The target was an avidin from Mesorhizobium, a member of a family known for binding biotin.

Target sequence: MFSWKGTWRNQYGSVVIIDDDSEGLIRGVFKTALPDSSFSGMEVPLHGAAHGDVIGFTSAASGKTGPAAVSYTGIFRDGKIEMLWHTVAGLALSAEAEGEPAKLTTVGTWRAFGTSLDTFERVD

Starting nanobody (VHH) sequence: QLQLVESGGGLVQAGGSMRLSCAASRNSNFSYMGWHRQAPGKQRELVAKINPLSTDYADSVKGRFTISRDNTKNTVYLQMNSLKVEDTAVYYCAALGGHFGFEYWGQGTQVTVSS

Co-folded model of the target and the binder:
């Protein structure tokens, strides 16, 4: 019947490739298209679970800003996965003025967590 | 290179209102957008932030300031009402890249509240 396996792309071009959904366990890779992501240029393993039309998975790795995690929860609806994602990291890169080198800084709770919405469509 | 451009600052009398705008030069899935301010001799402080689920405010501006975002644009606004002299500061727009990579800052816009 329905399978999560395949390649899914969001509105920004970021890609989730699910290569195994056996027994409700999700495995694959995450590839962000966002050039300002800690994971830019990386293929990061993802692991999670799915049941029926709902799915959740997480990637964690050391990227440009050191250790970071991103997690997704989503629901398959009308041929798309509607996703909510959360991120956490203790460091950020920022430039204090345009043209200056980015500086890695420790961030507190207000800046350590992020959340946004994505929509993924199957592309294969 | 992605840029944030603030507008709307200036001089206003205490009790007045002002609206700040910040536009990003390209579309990106920011994990938040927000406003910071820095008064003379003080550290820069977060004033307000917004993501798709929530808004949050510094205690000193709750009930007076409202942050909002145009979902069809990478633009964030700060409506400032009931302004006080202590709101005088340079206001900076900030946005954090989608997966916490880069934090972008605008050049700042001066807000001066006269008594």
């Amino acid at each position: 019947m329905f399978s999560w396996k395949g390649t899914w792309r969001n509105q920004y071009g970021s890609v989730v490739i699910i290569d195994d959904d056996s027994e409700g366990l999700i495995r694959g890779v995450f590839k962000t298209a966002l050039p300002d992501s800690s994971f830019s240029g990386m293929e990061v393993p993802l692991h999670g679970a799915a049941h029926g039309d709902v799915i959740g998975f997480t990637s964690a790795a050391s990227g440009k800003t050191g250790p970071a995690a991103v997690s997704y929860t989503g629901i398959f609806r009308d041929g798309k996965i509607e996703m909510l994602w959360h991120t956490v990291a203790g460091l950020a890169l920022s430039a204090e003025a345009e043209g200056e080198p980015a500086k890695l800084t420790t961030v507190g709770t207000w800046r350590a967590f992020g959340t946004s919405l994505d929509t993924f469509e199957r592309v294969d | 290179q992605l840029q944030l451009v603030e507008s709307g600052g200036g001089l206003v009398q205490a009790g007045g209102s002002m609206r700040l705008s910040c536009a990003a030069s390209r579309n990106s899935n920011f994990s938040y957008m927000g406003w910071h301010r820095q008064a003379p001799g003080k550290q820069r402080e977060l004033v307000a932030k917004i993501n798709p689920l929530s808004t949050d405010y510094a205690d000193s501006v709750k009930g007076r300031f409202t942050i909002s975002r145009d979902n069809t644009k990478n633009t964030v606004y700060l409506q400032m009402n009931s302004l006080k002299v202590e709101d005088t500061a340079v206001y900076y727009c900030a946005a954090l890249g989608g997966h916490f990579g880069f934090e972008y800052w605008g050049q700042g816009t001066q807000v001066t509240v006269s008594s």

The site combined strands bearing Trp85 and Thr115 with loops around Asp36 and Trp110. The binder's CDR1 and CDR2 met the Thr115 strand, while its CDR3 reached Trp85 and the Asp36 loop. All structures and outcomes here were computed, and none came from an assay. Each mutant was built on and compared with the current lead, initially the starting nanobody.

## Mutant 1

In CDR3, p.Gly101Tyr replaced a glycine that made backbone hydrogen bonds with target Asp36 and Leu93. In the prediction, this looked like a worse binder than the current lead. No reliable pose emerged, so the cause stayed unclear.

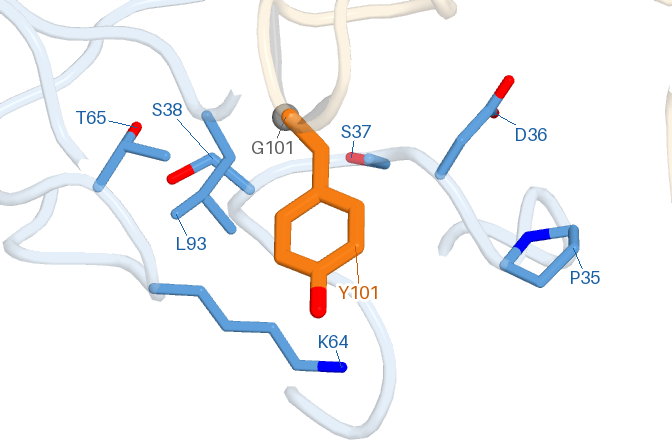
The p.Gly101Tyr substitution, with the old residue in gray, the new in orange, and target residues including Asp36 and Leu93 in blue. The close-ups each come from a single predicted structure, whose polar contacts are dashed; the text goes by what most predictions agree on, which may be fewer bonds.

## Mutant 2

Next came p.Asn29Glu + p.Tyr32Gln + p.Lys49Ile. Binder Asn29 had hydrogen-bonded to target Ser116 and Asp118, binder Tyr32 had grazed target Arg111, and binder Lys49 had lain against target Trp110, bonding to its backbone. The change was predicted to hurt binding. The pose was uncertain; charge repulsion from target Asp118 and loss of the lysine's bond were plausible but inseparable causes.

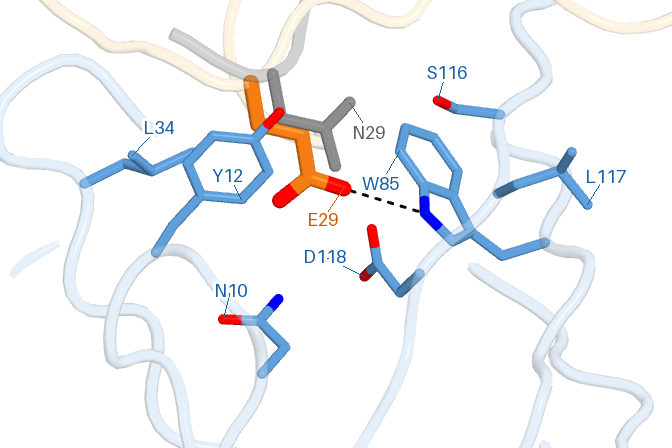
The p.Asn29Glu substitution with target Tyr12, Ser116 and Asp118.

## Mutant 3

In CDR1, p.Arg26Leu replaced an arginine that only brushed target Pro35. The modelled interface became neither stronger nor weaker. Leucine found no lasting contact, suggesting a peripheral position.

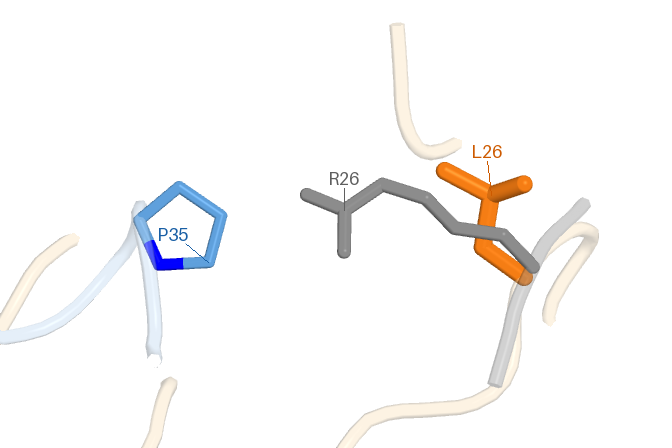
The p.Arg26Leu substitution near target Pro35.

## Mutant 4

The set p.Asn27Ile + p.Asn29Ile + p.His99Leu swapped polar side chains for aliphatic ones. Binder Asn27 had skimmed target Tyr12, binder Asn29 had contacted target Tyr12, Leu34 and Trp85, and binder His99 had nestled among target Phe30, Val70, Trp85 and Thr87. The upshot was weaker predicted binding. With no dependable pose, none of the substitutions could be singled out.

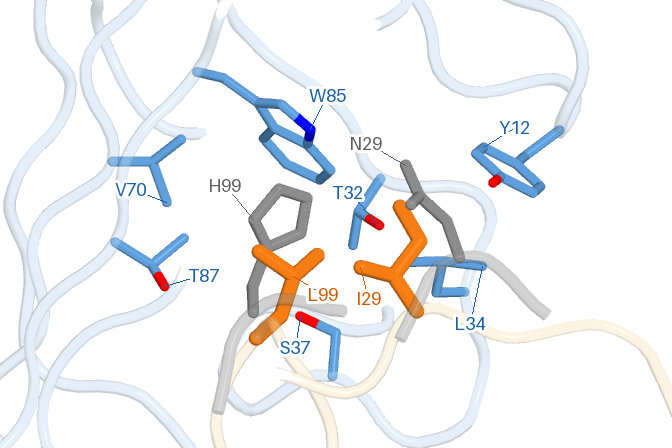
The p.His99Leu + p.Asn29Ile substitutions with target Tyr12, Val70 and Trp85.

## Mutant 5

In CDR2, p.Asn51Asp put a charge on a residue resting against target Thr115. The binder was computed to hold the target just as firmly. The similarly shaped aspartate kept that contact, although binder His99 lost its contacts with target Ser38 and Val70.

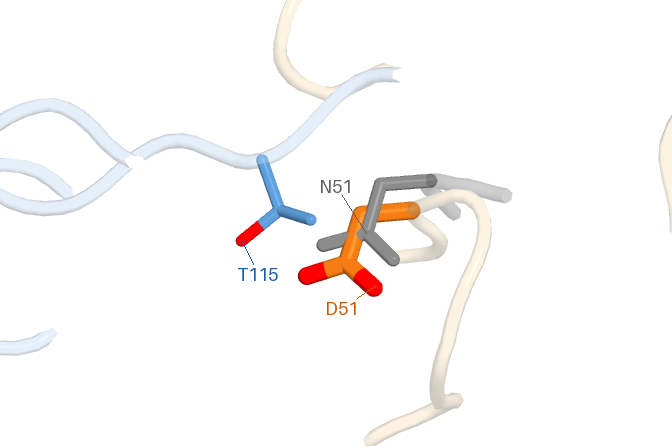
The p.Asn51Asp substitution beside target Thr115.

## Mutant 6

The combination p.Leu53Phe + p.Gly97Leu + p.Phe102Tyr added bulk to CDR2 and CDR3. Binder Leu53 had touched target Leu84 and Thr115, binder Gly97 had grazed target Asp36, and binder Phe102 had leaned on target Leu93 and Ala102. The mutant looked like a poorer binder in the prediction, and its pose was unresolved. Crowding near the target's Asp36 loop was one possible cause.

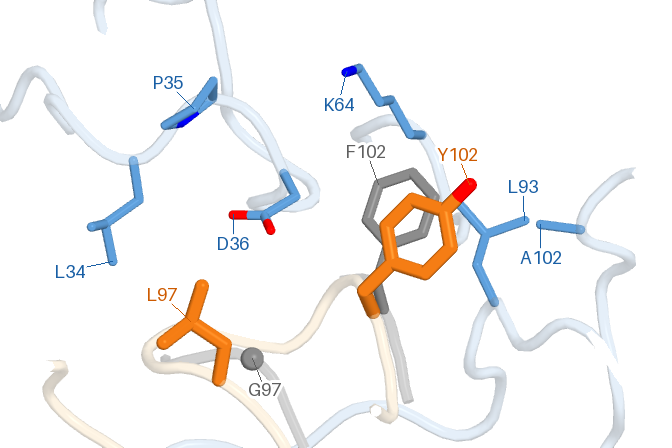
The p.Phe102Tyr + p.Gly97Leu substitutions with target Asp36 and Leu93.

## Mutant 7

Before p.Ser28Ala + p.Pro52Ala + p.Gly101Phe, the binder's serine had brushed target Tyr12 and Asp36, its proline had rested on target Ser116 and Leu117, and its glycine had bonded to target Asp36 and Leu93. The change was neutral for predicted binding.

Binder Phe101 lost the bond to target Asp36 but lay against target Val88, Ala89 and Ala92, while neighboring CDR3 contacts dropped away. Gains and losses may have cancelled. An aromatic ring could fit here in this combination, so size alone seemed a poor explanation for the tyrosine result.

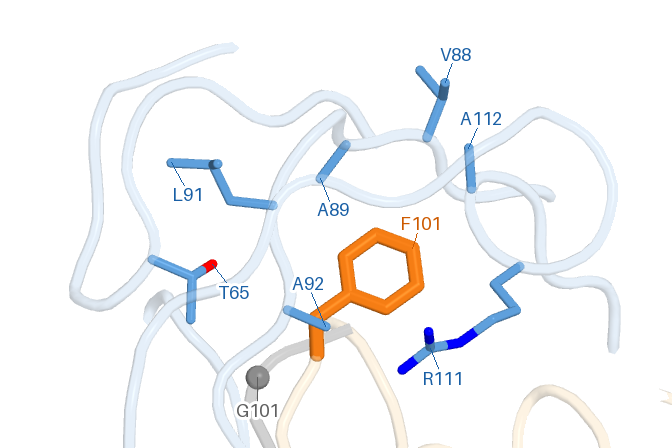
The p.Gly101Phe substitution with target Val88, Ala89 and Ala92.

## Mutant 8

In CDR1, p.Asn29Gly removed the side chain that bonded to target Ser116 and Asp118. The computed interface was no stronger or weaker. Glycine made only glancing contacts, so the asparagine appeared dispensable. Mutants 2 and 4 more likely suffered from what replaced it, or from their other substitutions.

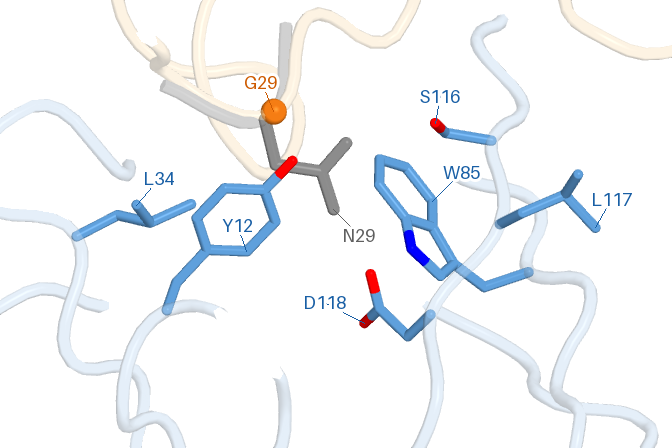
The p.Asn29Gly substitution with target Tyr12, Trp85 and Ser116.

## Mutant 9

Still on the starting sequence, p.Asn51Asp + p.Pro52Val + p.Tyr104His altered the CDR2 pair lying along target Thr115 to Leu117 and a CDR3 tyrosine against target Asp36. This mutant was predicted to bind better and became the current lead.

Binder Val52 added packing against target Thr115, and binder His104 hydrogen-bonded to target Asp36. Binder Lys49 also gained a bond to the backbone of target Phe113. Since p.Asn51Asp alone had been neutral, the valine or histidine probably contributed, but neither was tested separately.

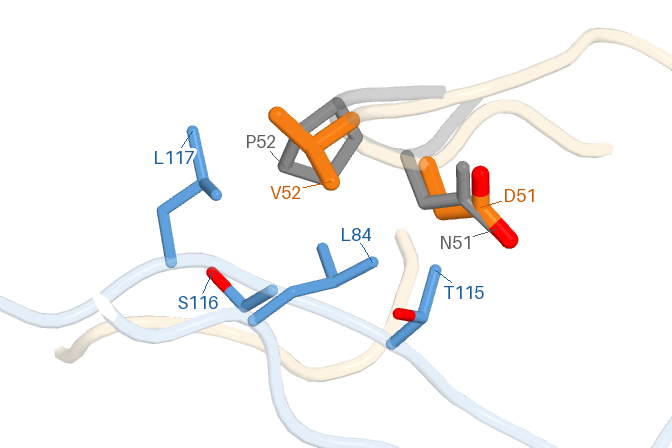
The p.Pro52Val + p.Asn51Asp substitutions along target Thr115, Ser116 and Leu117.

## Mutant 10

In CDR3, p.Gly97Arg placed a long cation where glycine had scarcely reached target Asp36. The modelled binder held the target less firmly. Arginine formed a salt bridge with that aspartate and packed against target Leu34, but binder His99 lost contact with target Thr32 and Leu34. Disturbing the loop may have cost more than the charge pair returned.

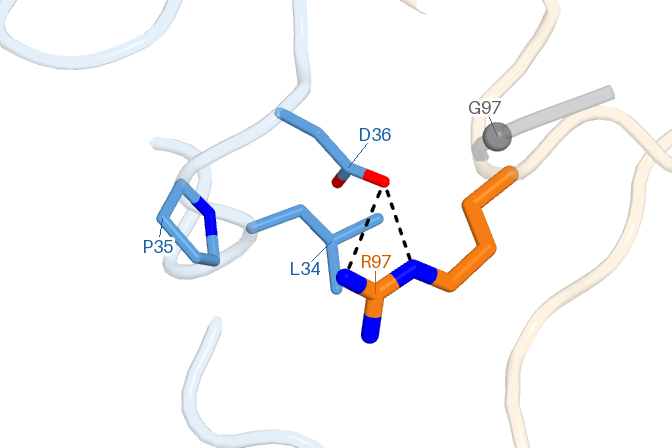
The p.Gly97Arg substitution with target Leu34, Pro35 and Asp36.

## Mutant 11

With p.Asp51Tyr, a large ring replaced the CDR2 aspartate against target Thr115. The predicted result was a worse binder than the current lead. Tyrosine reached target Gly114 as well, but binder Tyr32, Lys49 and Leu53 each lost packing, suggesting that this position suited compact side chains.

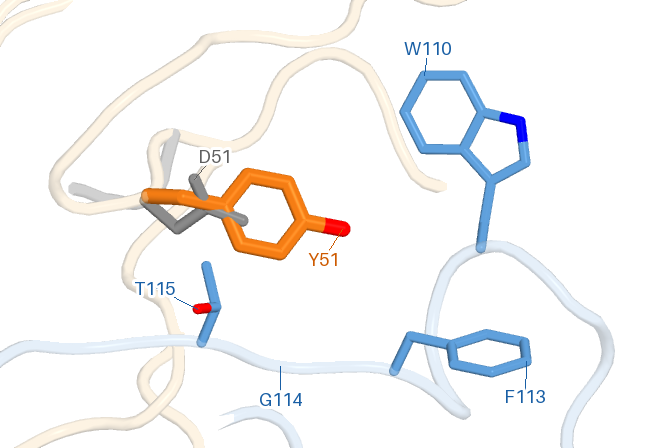
The p.Asp51Tyr substitution with target Trp110, Gly114 and Thr115.

## Mutant 12

The substitution p.Thr55Ala trimmed a CDR2 residue with no persistent target contact. It helped predicted binding and was carried forward. Alanine made no stable contact either, while hydrogen bonds shifted elsewhere, including a new one from the backbone of binder Phe100 to target Thr65. The contacts offered no direct explanation.

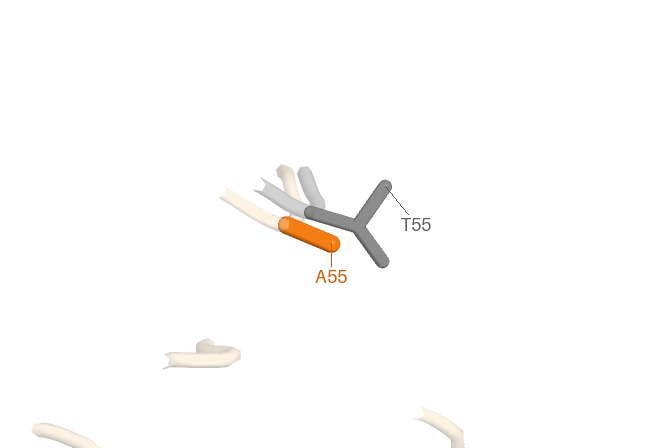
The p.Thr55Ala substitution, with no target residue near enough to draw.

## Mutant 13

In CDR3, p.Gly98Ala added a methyl group to a residue whose backbone bonded to target Ser37. The modelled interface became much stronger, and this mutant became the current lead.

Alanine packed against target Trp85 and made a backbone hydrogen bond with target Ser38. The methyl probably filled a small hydrophobic space while restricting the loop's flexibility. Farther away, binder framework residues Gln38, Gln43 and Arg44 engaged target Glu96 and Ala97, although binder Glu103 lost its salt bridge to target Arg111.

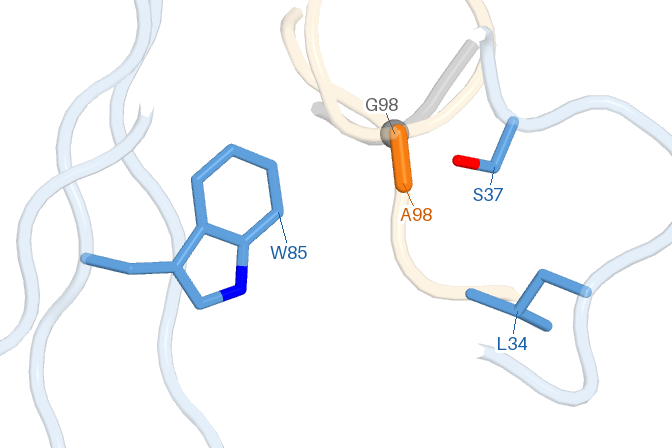
The p.Gly98Ala substitution with target Leu34, Ser37 and Trp85.

## Mutant 14

In CDR2, p.Leu53Trp enlarged the side chain resting on target Leu84 and Thr115. Predicted binding came out about the same. Tryptophan touched the same partners, so its extra surface apparently added little.

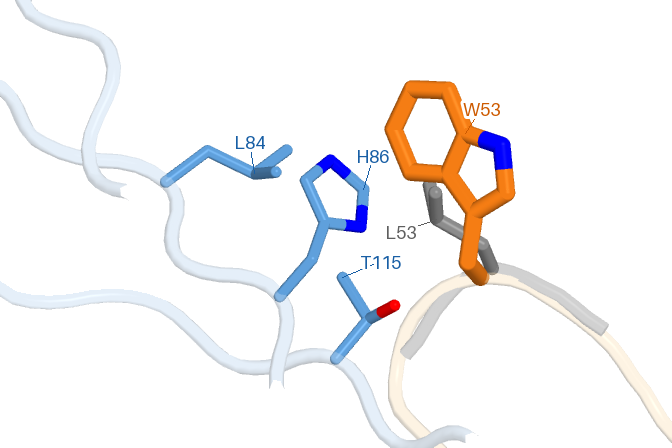
The p.Leu53Trp substitution with target Leu84, His86 and Thr115.

## Mutant 15

At that same contact, p.Leu53Tyr replaced the leucine with a phenol. The binder was expected to hold on just as firmly. Tyrosine also packed against target Leu84 and Thr115, suggesting a patch tolerant of several large side chains. Leucine stayed.

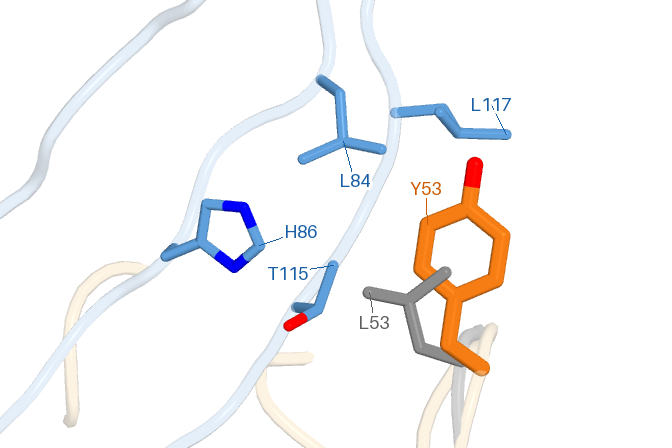
The p.Leu53Tyr substitution with target Leu84, Thr115 and Leu117.

## Mutant 16

In CDR3, p.Phe102His changed a ring that lay against target Asp36, Lys64, Thr65 and Leu93. In the prediction, this looked like a far worse binder. Histidine kept the backbone bond to target Asp36 but packed only against target Leu93. The smaller, more polar ring probably filled this space poorly.

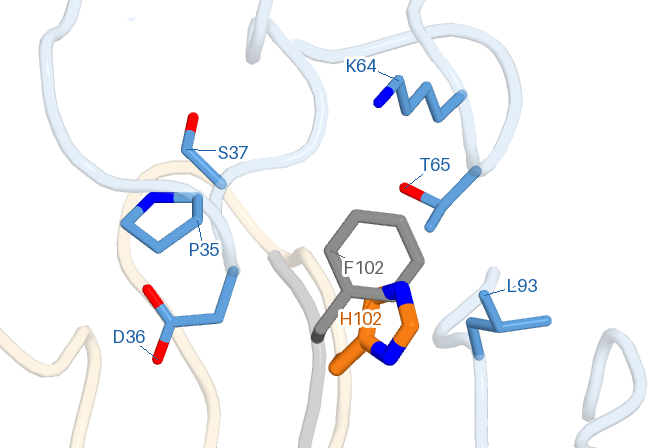
The p.Phe102His substitution with target Asp36, Lys64, Thr65 and Leu93.

## Mutant 17

In CDR2, p.Lys49Gln replaced a lysine that lay along target Trp110 and Arg111 and bonded to the backbone of target Phe113. The change hurt predicted binding severely. Glutamine kept only the tryptophan contact, and the framework's contacts with target Glu96 and Ala97 fell away. It likely lacked the reach and charge that let lysine engage the backbone.

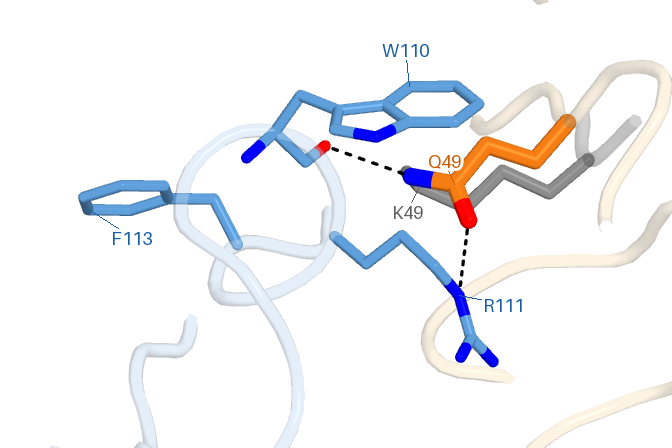
The p.Lys49Gln substitution with target Trp110, Arg111 and Phe113.

## The resulting design

The best design was mutant 13, carrying p.Asn51Asp + p.Pro52Val + p.Thr55Ala + p.Gly98Ala + p.Tyr104His. It was predicted to bind far better than the start, with a confidently modelled interface.

Final sequence: QLQLVESGGGLVQAGGSMRLSCAASRNSNFSYMGWHRQAPGKQRELVAKIDVLSADYADSVKGRFTISRDNTKNTVYLQMNSLKVEDTAVYYCAALGAHFGFEHWGQGTQVTVSS

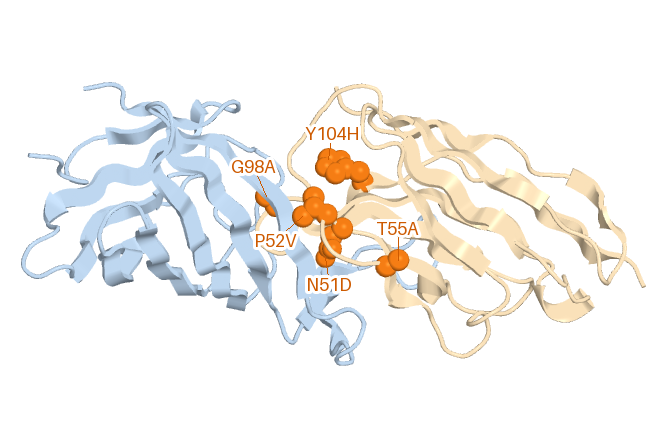
The whole complex, with the target pale blue, the binder pale orange and side chains that differ from the start as orange spheres.

In the binder's CDR3, the predictions favored alanine at 98 against target Trp85, next to the retained binder His99, and phenylalanine at 102 between target Asp36, Lys64 and Leu93. In CDR2 they favored lysine at 49, reaching past target Trp110 to the backbone, a compact residue at 51 and, for unclear reasons, alanine at 55. Binder Val52 and His104 were favored only as part of a combination, while position 53 accepted leucine, tryptophan or tyrosine.

The predictions argued against a shorter, neutral residue at binder position 49, a small polar ring at 102, tyrosine at 51 or 101, and arginine at 97, even with its salt bridge.